# Nanobody substitutions against a prokaryotic metallothionein

The target, a bacterial metallothionein: MARCEVCHKVDDERAFEVVMNASRHTFDTFQCAIDALAPVCETCGSRIVGHGVREENHLYCGAHCALLKNAAILARFID

The starting nanobody (VHH): QVQLVESGGGLVQAGDSLRVSCAGSGFESDDVLMGWFRQAPGKEREFVASIFGPDYINYADSVRGRFTISRDNAESMMYLQMNSLKPEDTAVYYCAAKVVERTSGGEETLKEYWGQGTQVTVSS

A model of the two together, with the target as the first chain:
């Protein structure tokens, strides 16, 4: 029986597994997987679906959020 | 290819005003964080001012109230208006920009570019 770890529904026909960081996760919808596993934009708090904008250990949903956060943190210009 | 070129530096007397300019090319004028840094002889490069759109402007405490940063997107220019100049403002002034660029793998990252600098000298 495949039980979604987010909504707790059992759906043997549509359930799927995601293996991430050596952990196994079961979901019945992609929205549940996104809600559980997708990274969060450091500026706006939205879930990031796709590549996003990466800066070292920081991840943003897009260019505006990445640059806005950088404008607020002046020390990033000293590098 | 991103290029930043500063101009407008020179020798002025304490109390004078001077405007330095930065011409930018090789990037879209939208979604770019730009700023000014300066480096005096024997000192570390220090932040002066930054601008991201009309709402996000920052200044170092040492220049707040005397310097004004602005942008002209139509001409791809950034300016630093420096009023009430002091000998302590003597430095090479650098234009800098952070832009988002796409990698070969399709991922987007922040890239940082610098100009060559323009000398500002303030005599007493």

The nanobody covers a target strand carrying V53, R54 and E55, the loop before it around H51, and a helical stretch from A63 to F77, followed by I78 and D79. Residues are numbered sequentially along each chain, without an antibody numbering scheme. All structures and binding changes here are computed by a model, not measured. Each round makes substitutions in the template, the best nanobody so far, and is compared with it.

## The helical face around F77

What follows from L33G/S50T? In CDR1, L33 rests against target N70, A71 and F77, while S50 in CDR2 only grazes L74 and F77.

The modelled interaction gets weaker, and the model cannot place the binder reliably. Glycine probably leaves a hollow where leucine covered the helix, although S50T may share the blame.

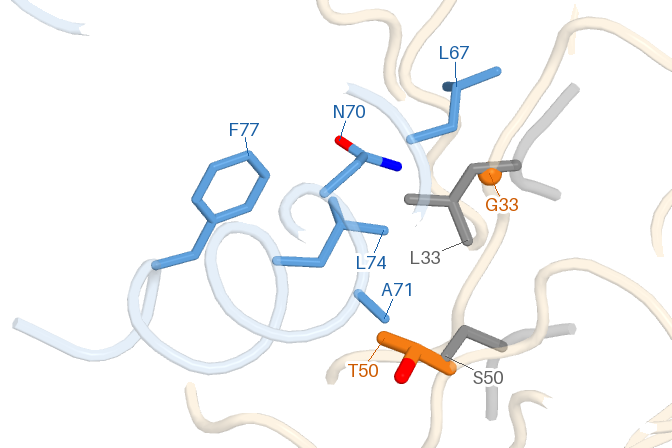
L33G/S50T near target N70, A71, L74 and F77, with old side chains gray, new ones orange and target residues blue. Here and below, any dashes link polar atoms that lie close in one sampled model; the text counts only contacts that most of the models share.

How does M34Y/K98Y fare? M34 in CDR1 skims target F77. K98 in CDR3 forms a salt bridge with E55, hydrogen bonds to N70 and the R76 backbone, and lies against F77.

The modelled interface is about as good as before, and the template stays. Y34 makes no lasting contact, Y98 meets target L74, and the binder shifts, drawing L33 and F37 off F77. New contacts with target A75 and I78 may offset the lost polar bonds.

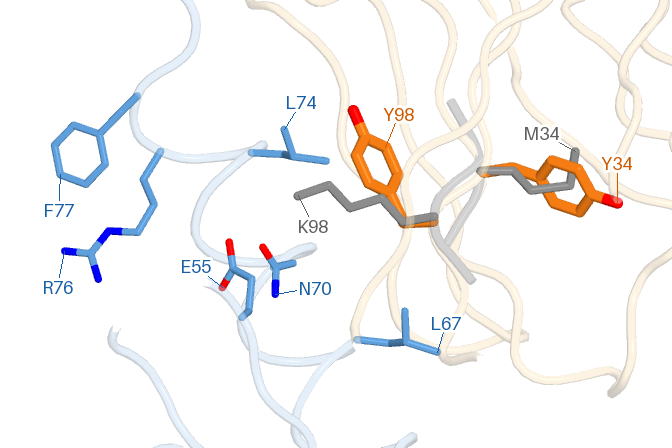
M34Y/K98Y with target E55, N70, L74, R76 and F77.

## The two ends of the site

What does G106R do, at a CDR3 position that only brushes target H51?

Predicted affinity hardly moves, so glycine remains. The arginine leans on H51, while binder K98 loses its bond to the R76 backbone. A long side chain seems to fit here without adding much.

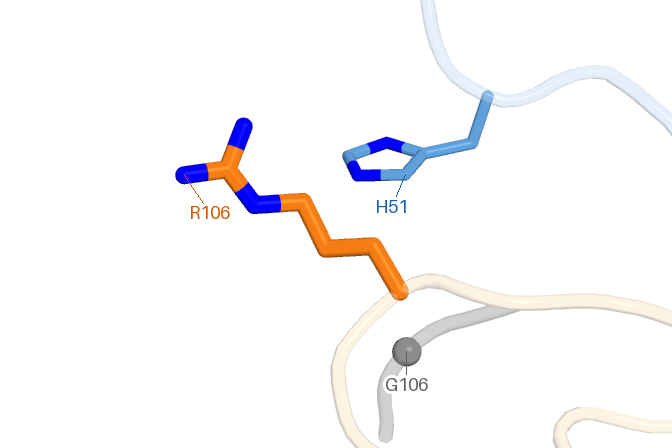
G106R beside target H51.

What about reversing a charge with E112K? This CDR3 glutamate sits near target R76, F77 and D79, with little contact.

The modelled interaction gets stronger, and E112K enters the template. K112 lies along F77 and hydrogen bonds to the backbone of F77 and I78. Lysine can donate to carbonyl oxygens where glutamate cannot, and its charge probably suits the nearby acidic D79.

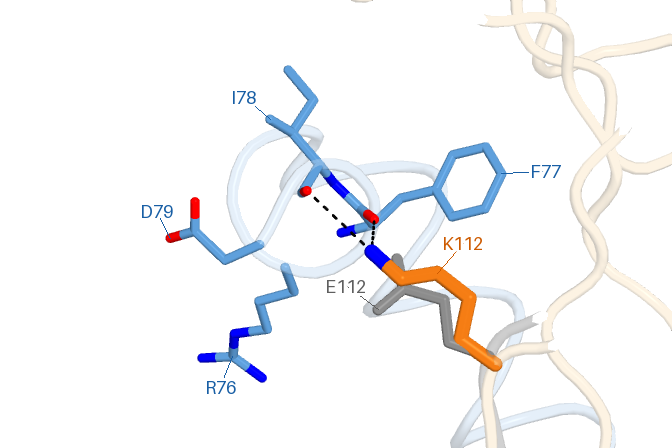
E112K among target R76, F77, I78 and D79.

## The helix and the neighbouring strand

How does the binder respond to F52V/Y56H/G106E/L110F? In CDR2, F52 covers target H64, L67, L68 and A71, and Y56 touches L68 and A71. G106 is just within reach of H51, while L110 in CDR3 pairs with the R54 backbone and contacts E55, A66 and L67.

The modelled interface deteriorates sharply, with no dependable binding orientation. Shrinking F52 could uncover the helix leucines, but the substitutions cannot be judged separately.

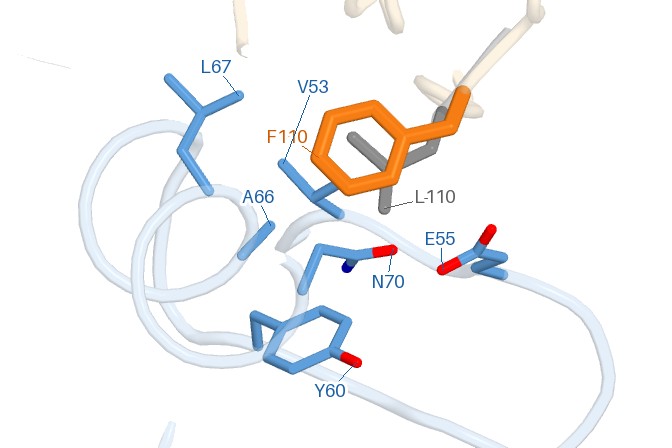
L110F with target V53, E55, A66, L67 and N70.

What happens when adjacent CDR3 glutamates become rings in E107Y/E108H? E107 touches target H51, and E108 rests on V53 and bonds backbone to backbone with R54.

The pair is expected to enhance affinity greatly, and both join the template. Y107 spreads over target G52, V53, R54 and L59. H108 lies against H51 and makes backbone hydrogen bonds with G52 as well as R54. Broader coverage and longer strand pairing probably account for the gain, which belongs to the pair.

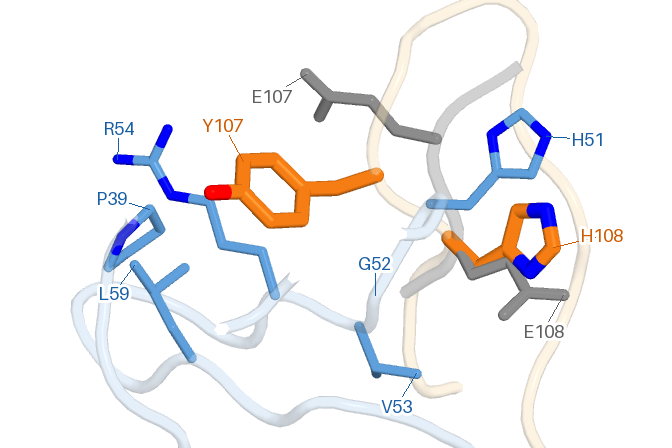
E107Y/E108H along target H51, G52, V53, R54 and L59.

Where does G35A/F52W/Y56R/A97L lead? G35 in CDR1 grazes target F77, F52 covers H64, L67, L68 and A71, Y56 touches L68, and A97 in CDR3 has no regular partner.

The modelled interface improves, and the whole set is carried forward. A35 now presses on F77, and W52 covers H64, L67 and L68. R56 and L97 make only glancing contact, with L68 and F77 respectively. The added methyl and larger ring plausibly fill space against the helix, though this round cannot divide the credit.

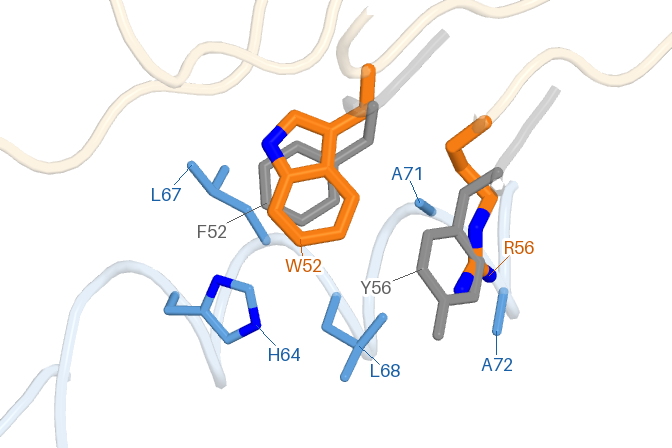
F52W/Y56R facing target H64, L67, L68 and A71.

What comes of S50G/A96I/L97Y/L110F? S50 lies against target L74, A96 in CDR3 supports F77, and L97 skims F77. L110 touches E55 and pairs with the R54 backbone.

The modelled interaction gets much weaker, and the set is dropped. F110 keeps the backbone bond and reaches target V53, A66, L67 and N70 too. However, G50 hardly meets L74, and binder A35, I96 and Y97 are all off F77. Extra bulk may disturb the fit around that ring more than the new contacts can repay.

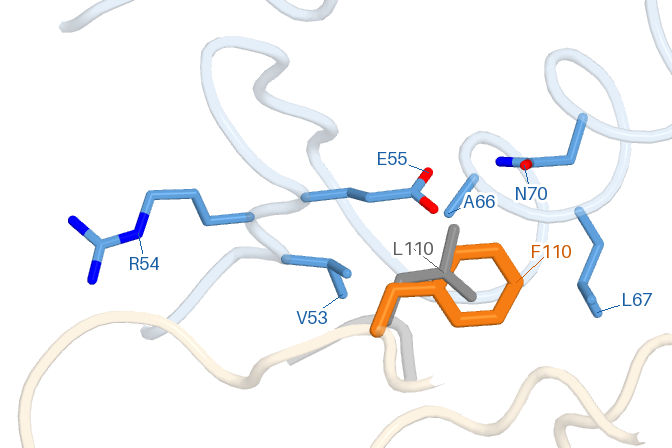
L110F amid target V53, R54, E55, A66, L67 and N70.

## CDR3 and the rim of the interface

What is the effect of V100L, where the CDR3 valine sits against target V53 and A63?

This substitution is expected to reduce affinity, so valine stays. Leucine touches the same residues, and binder R56 and L110 even gain contact with the helix. The contacts do not explain the loss, though valine's shape may suit the loop better.

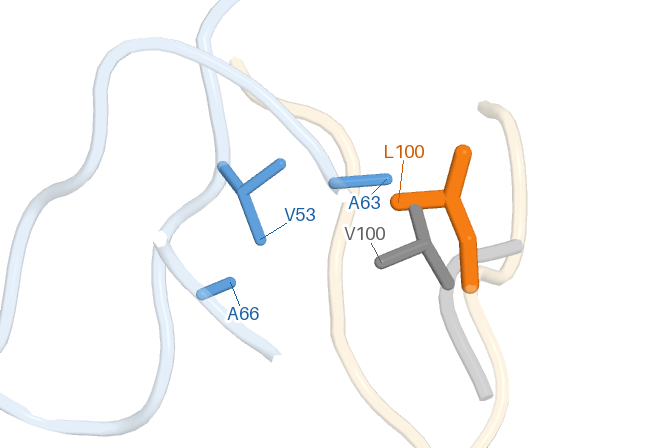
V100L between target V53, A63 and A66.

How does T109P compare, given that T109 only brushes target V53 and R54?

The modelled interaction holds steady, and the template is unchanged. Proline makes the same faint contacts. The strand pairing runs through binder positions 108 and 110, which probably leaves the residue between them freer to vary.

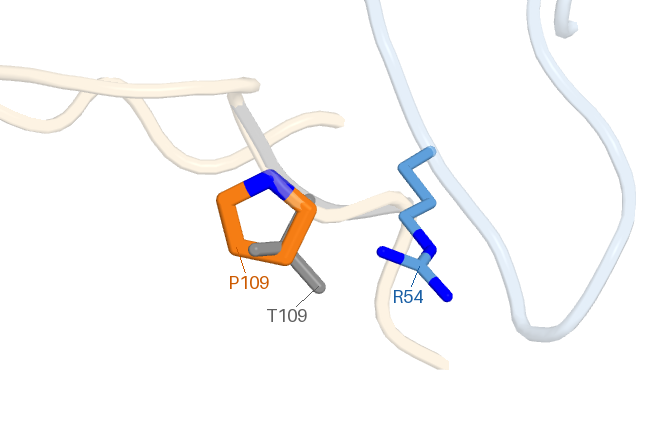
T109P next to target R54.

What results from W52Y/S104G/G106K/L110M? W52 covers target H64, L67 and L68, and S104 in CDR3 grazes H51. The G106 backbone hydrogen bonds to H51, while L110 touches E55 and pairs with R54.

The modelled interface deteriorates badly, and none is kept. Y52 adds a hydrogen bond to H64, G104 leaves the target, and K106 retains the bond to H51. M110 reaches A66 and L67 but no longer pairs with R54. That lost pairing and the smaller ring at 52 are both possible causes.

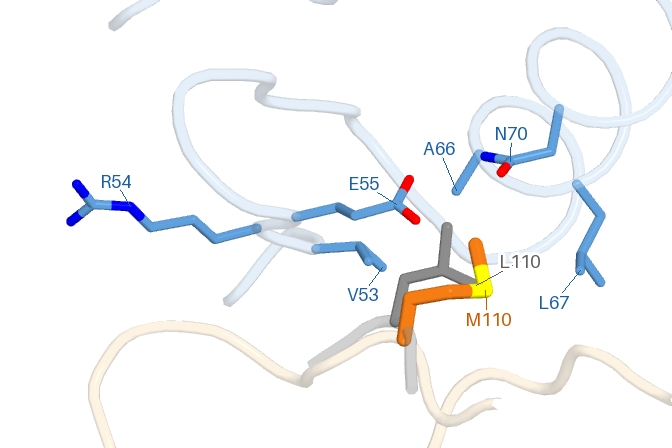
L110M near target V53, R54, E55, A66 and L67.

What about R56N/T103L? R56 has only slight contact with target L68, as does T103 in CDR3 with H51.

Expected affinity is essentially unchanged, and the template stands. N56 skims L68 and A71, and L103 remains at the fringe of H51. Both positions look peripheral, which suggests that arginine itself contributed little to the earlier gain.

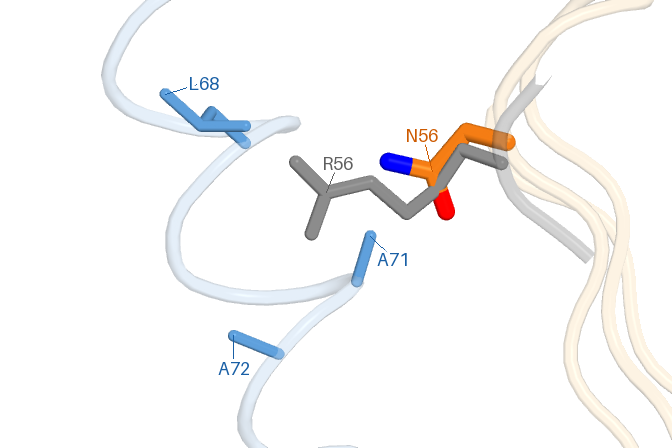
R56N beside target L68, A71 and A72.

What does L110P do on its own, replacing the leucine that touches target E55 and pairs with the R54 backbone?

A large drop in affinity is predicted, and leucine is retained. P110 contacts V53 and E55, but the backbone bond disappears. Proline has no amide hydrogen to donate and restricts the chain, so it probably breaks the strand pairing. Farther away, binder S50 and W114 lose hold of L74 and F77.

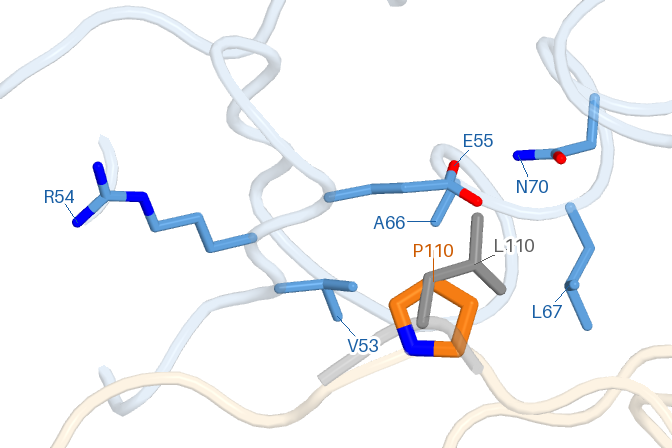
L110P against target V53, R54 and E55.

## Side chains facing the helical stretch

How does L33F/N58K turn out? L33 contacts target N70, A71 and F77, and N58 in CDR2 lightly touches A71 and L74.

The modelled interaction gets weaker, and the pair is set aside. F33 trades N70 for L74, and K58 hydrogen bonds to the A71 backbone. Meanwhile binder A35 loses F77, S50 loses L74, and K98 loses its bond to R76. The ring may crowd its neighbours, though its effect is not isolated.

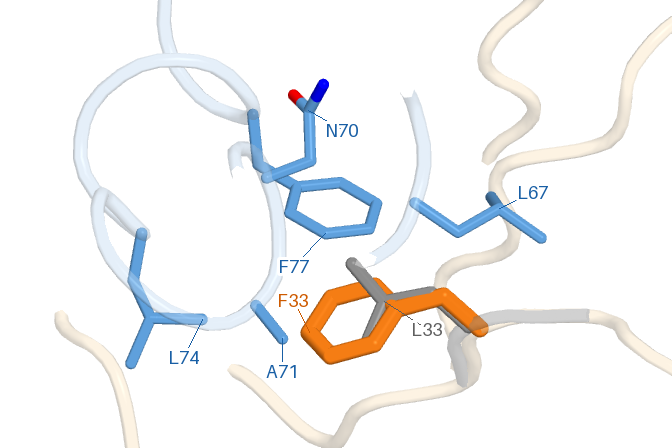
L33F with target N70, A71, L74 and F77.

And L33M/G106P? Again L33 starts against target N70, A71 and F77, while the G106 backbone bonds to H51.

Here the modelled interface deteriorates greatly, leaving the template as it is. M33 keeps leucine's partners, but P106 only grazes H51 and G52, and binder G105 takes over the hydrogen bond. Proline may distort the loop, although methionine could also fit less snugly.

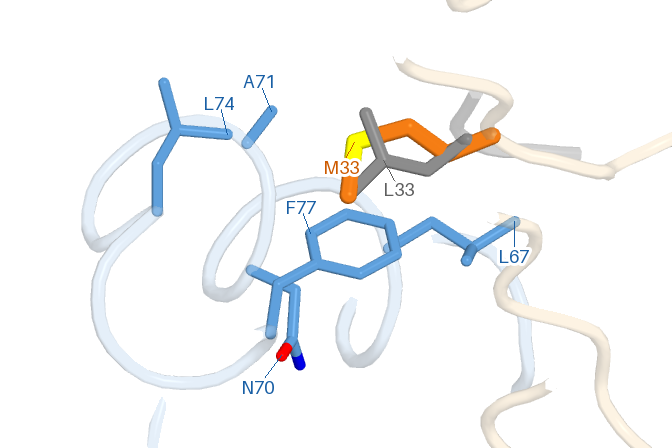
L33M facing target N70, A71 and F77.

What happens if W52F restores the original ring over target H64, L67 and L68, which tryptophan now covers?

The reversal is expected to reduce affinity, so tryptophan stays. Phenylalanine touches the same residues, but binder L110 loses its pairing with R54, S50 loses L74, and W114 loses F77. The larger ring seems to seat the whole binder better, and probably supplied part of the gain when it arrived.

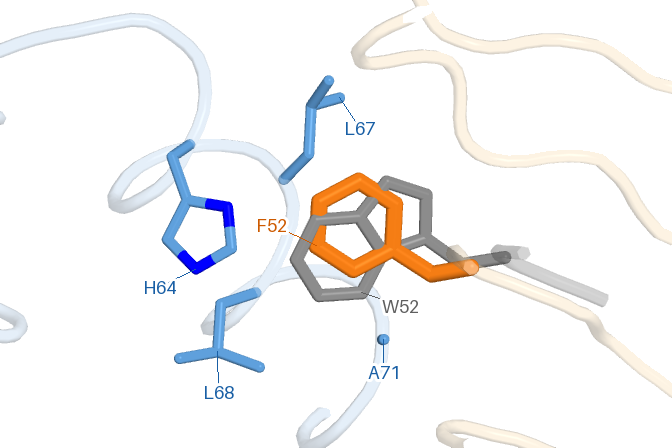
W52F over target H64, L67 and L68.

What follows from A96V, where alanine lies directly against target F77?

The modelled interface deteriorates, and alanine is kept. Valine makes no lasting target contact, and binder L33 and A35 also part from F77. Isoleucine lost this contact too, suggesting that a branched side chain takes up room the target's ring needs.

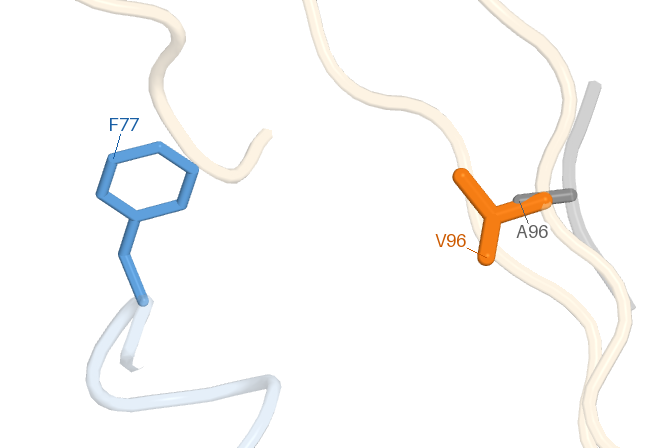
A96V beside target F77.

## Across the helix, strand and H51 loop

How does W52Y/K98I/Y107H/H108Y fare? W52 covers target H64, L67 and L68, and K98 engages E55, N70, R76 and F77. Y107 spans G52 to R54 and L59, while H108 touches H51 and pairs with G52 and R54.

The modelled interaction becomes far weaker, and the set is discarded. Y52 again bonds to H64, but I98 loses all of lysine's polar bonds, H107 merely brushes H51, and Y108 pairs only with R54. Binder L33, A35 and F37 also leave F77. The damage probably comes from loosening several regions at once.

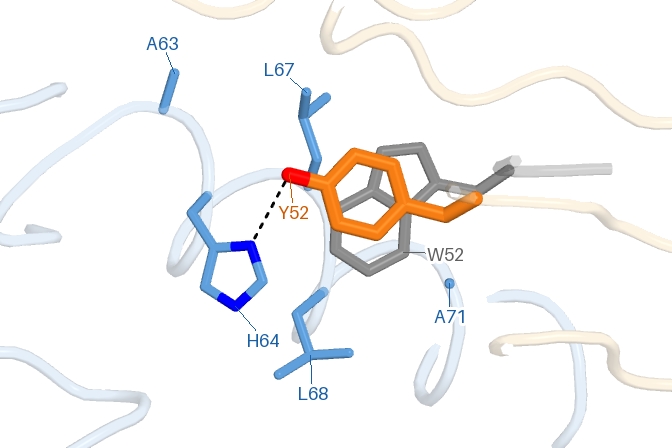
W52Y with target H64, L67 and L68.

What does a negative charge do in S104E, where serine only skims target H51?

Predicted affinity stays about level, and the substitution is not adopted. Glutamate is just as loosely associated with H51 and probably faces solvent.

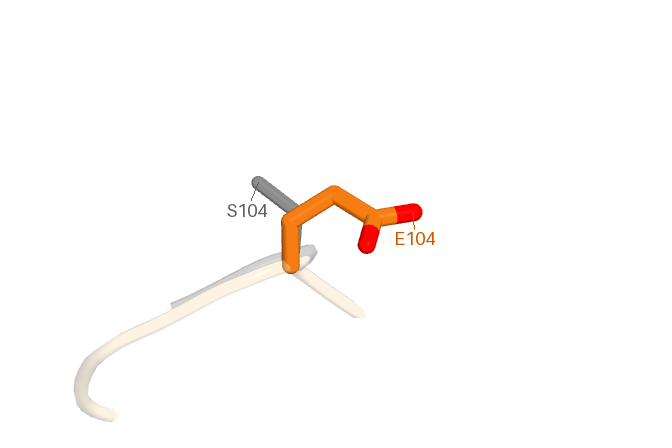
S104E, with no target residue near enough to draw.

## What the target asks of a binder

The best design carries G35A/F52W/Y56R/A97L/E107Y/E108H/E112K. Its modelled interface is far better than the starting one and is predicted with confidence.

Its sequence: QVQLVESGGGLVQAGDSLRVSCAGSGFESDDVLMAWFRQAPGKEREFVASIWGPDRINYADSVRGRFTISRDNAESMMYLQMNSLKPEDTAVYYCALKVVERTSGGYHTLKKYWGQGTQVTVSS

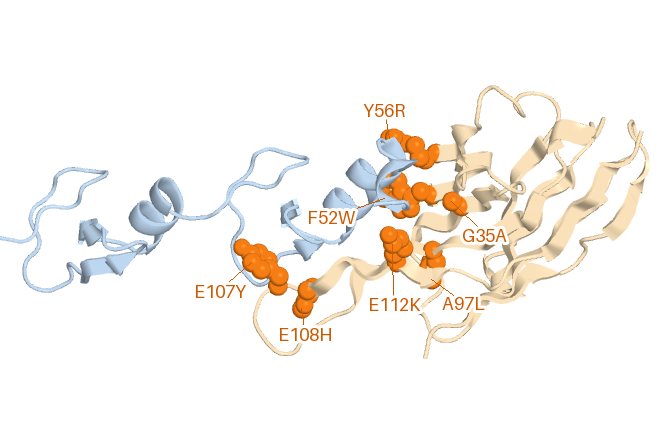
The final complex, with the target pale blue, the binder pale orange and side chains that differ from the start as orange spheres.

The predictions favor a close hydrophobic fit around target F77, supplied by binder L33, F37 and W114 together with small alanines at 35 and 96. Over target H64, L67 and L68, they prefer tryptophan at binder position 52 to phenylalanine. Against V53 and A63, valine at 100 does better than leucine.

Along the target strand, they favor Y107 with H108, and backbone hydrogen bonds from binder 108 and 110 to G52 and R54. Lysine suits 112, where it reaches the F77 backbone and, in the final model, forms a salt bridge with D79. K98 links target E55, N70 and R76, although an early variant with tyrosine there did about as well in a shifted orientation.

The predictions argue against proline at 110 and branching at 96. Every variant that replaced L33 or L110 fared worse, though usually with other substitutions alongside. Binder positions 56, 103, 104 and 109 tolerate some change, and 106 accepts arginine. Additional contacts alone are a poor guide: the favored design keeps its modelled fit around F77 and its strand pairing together.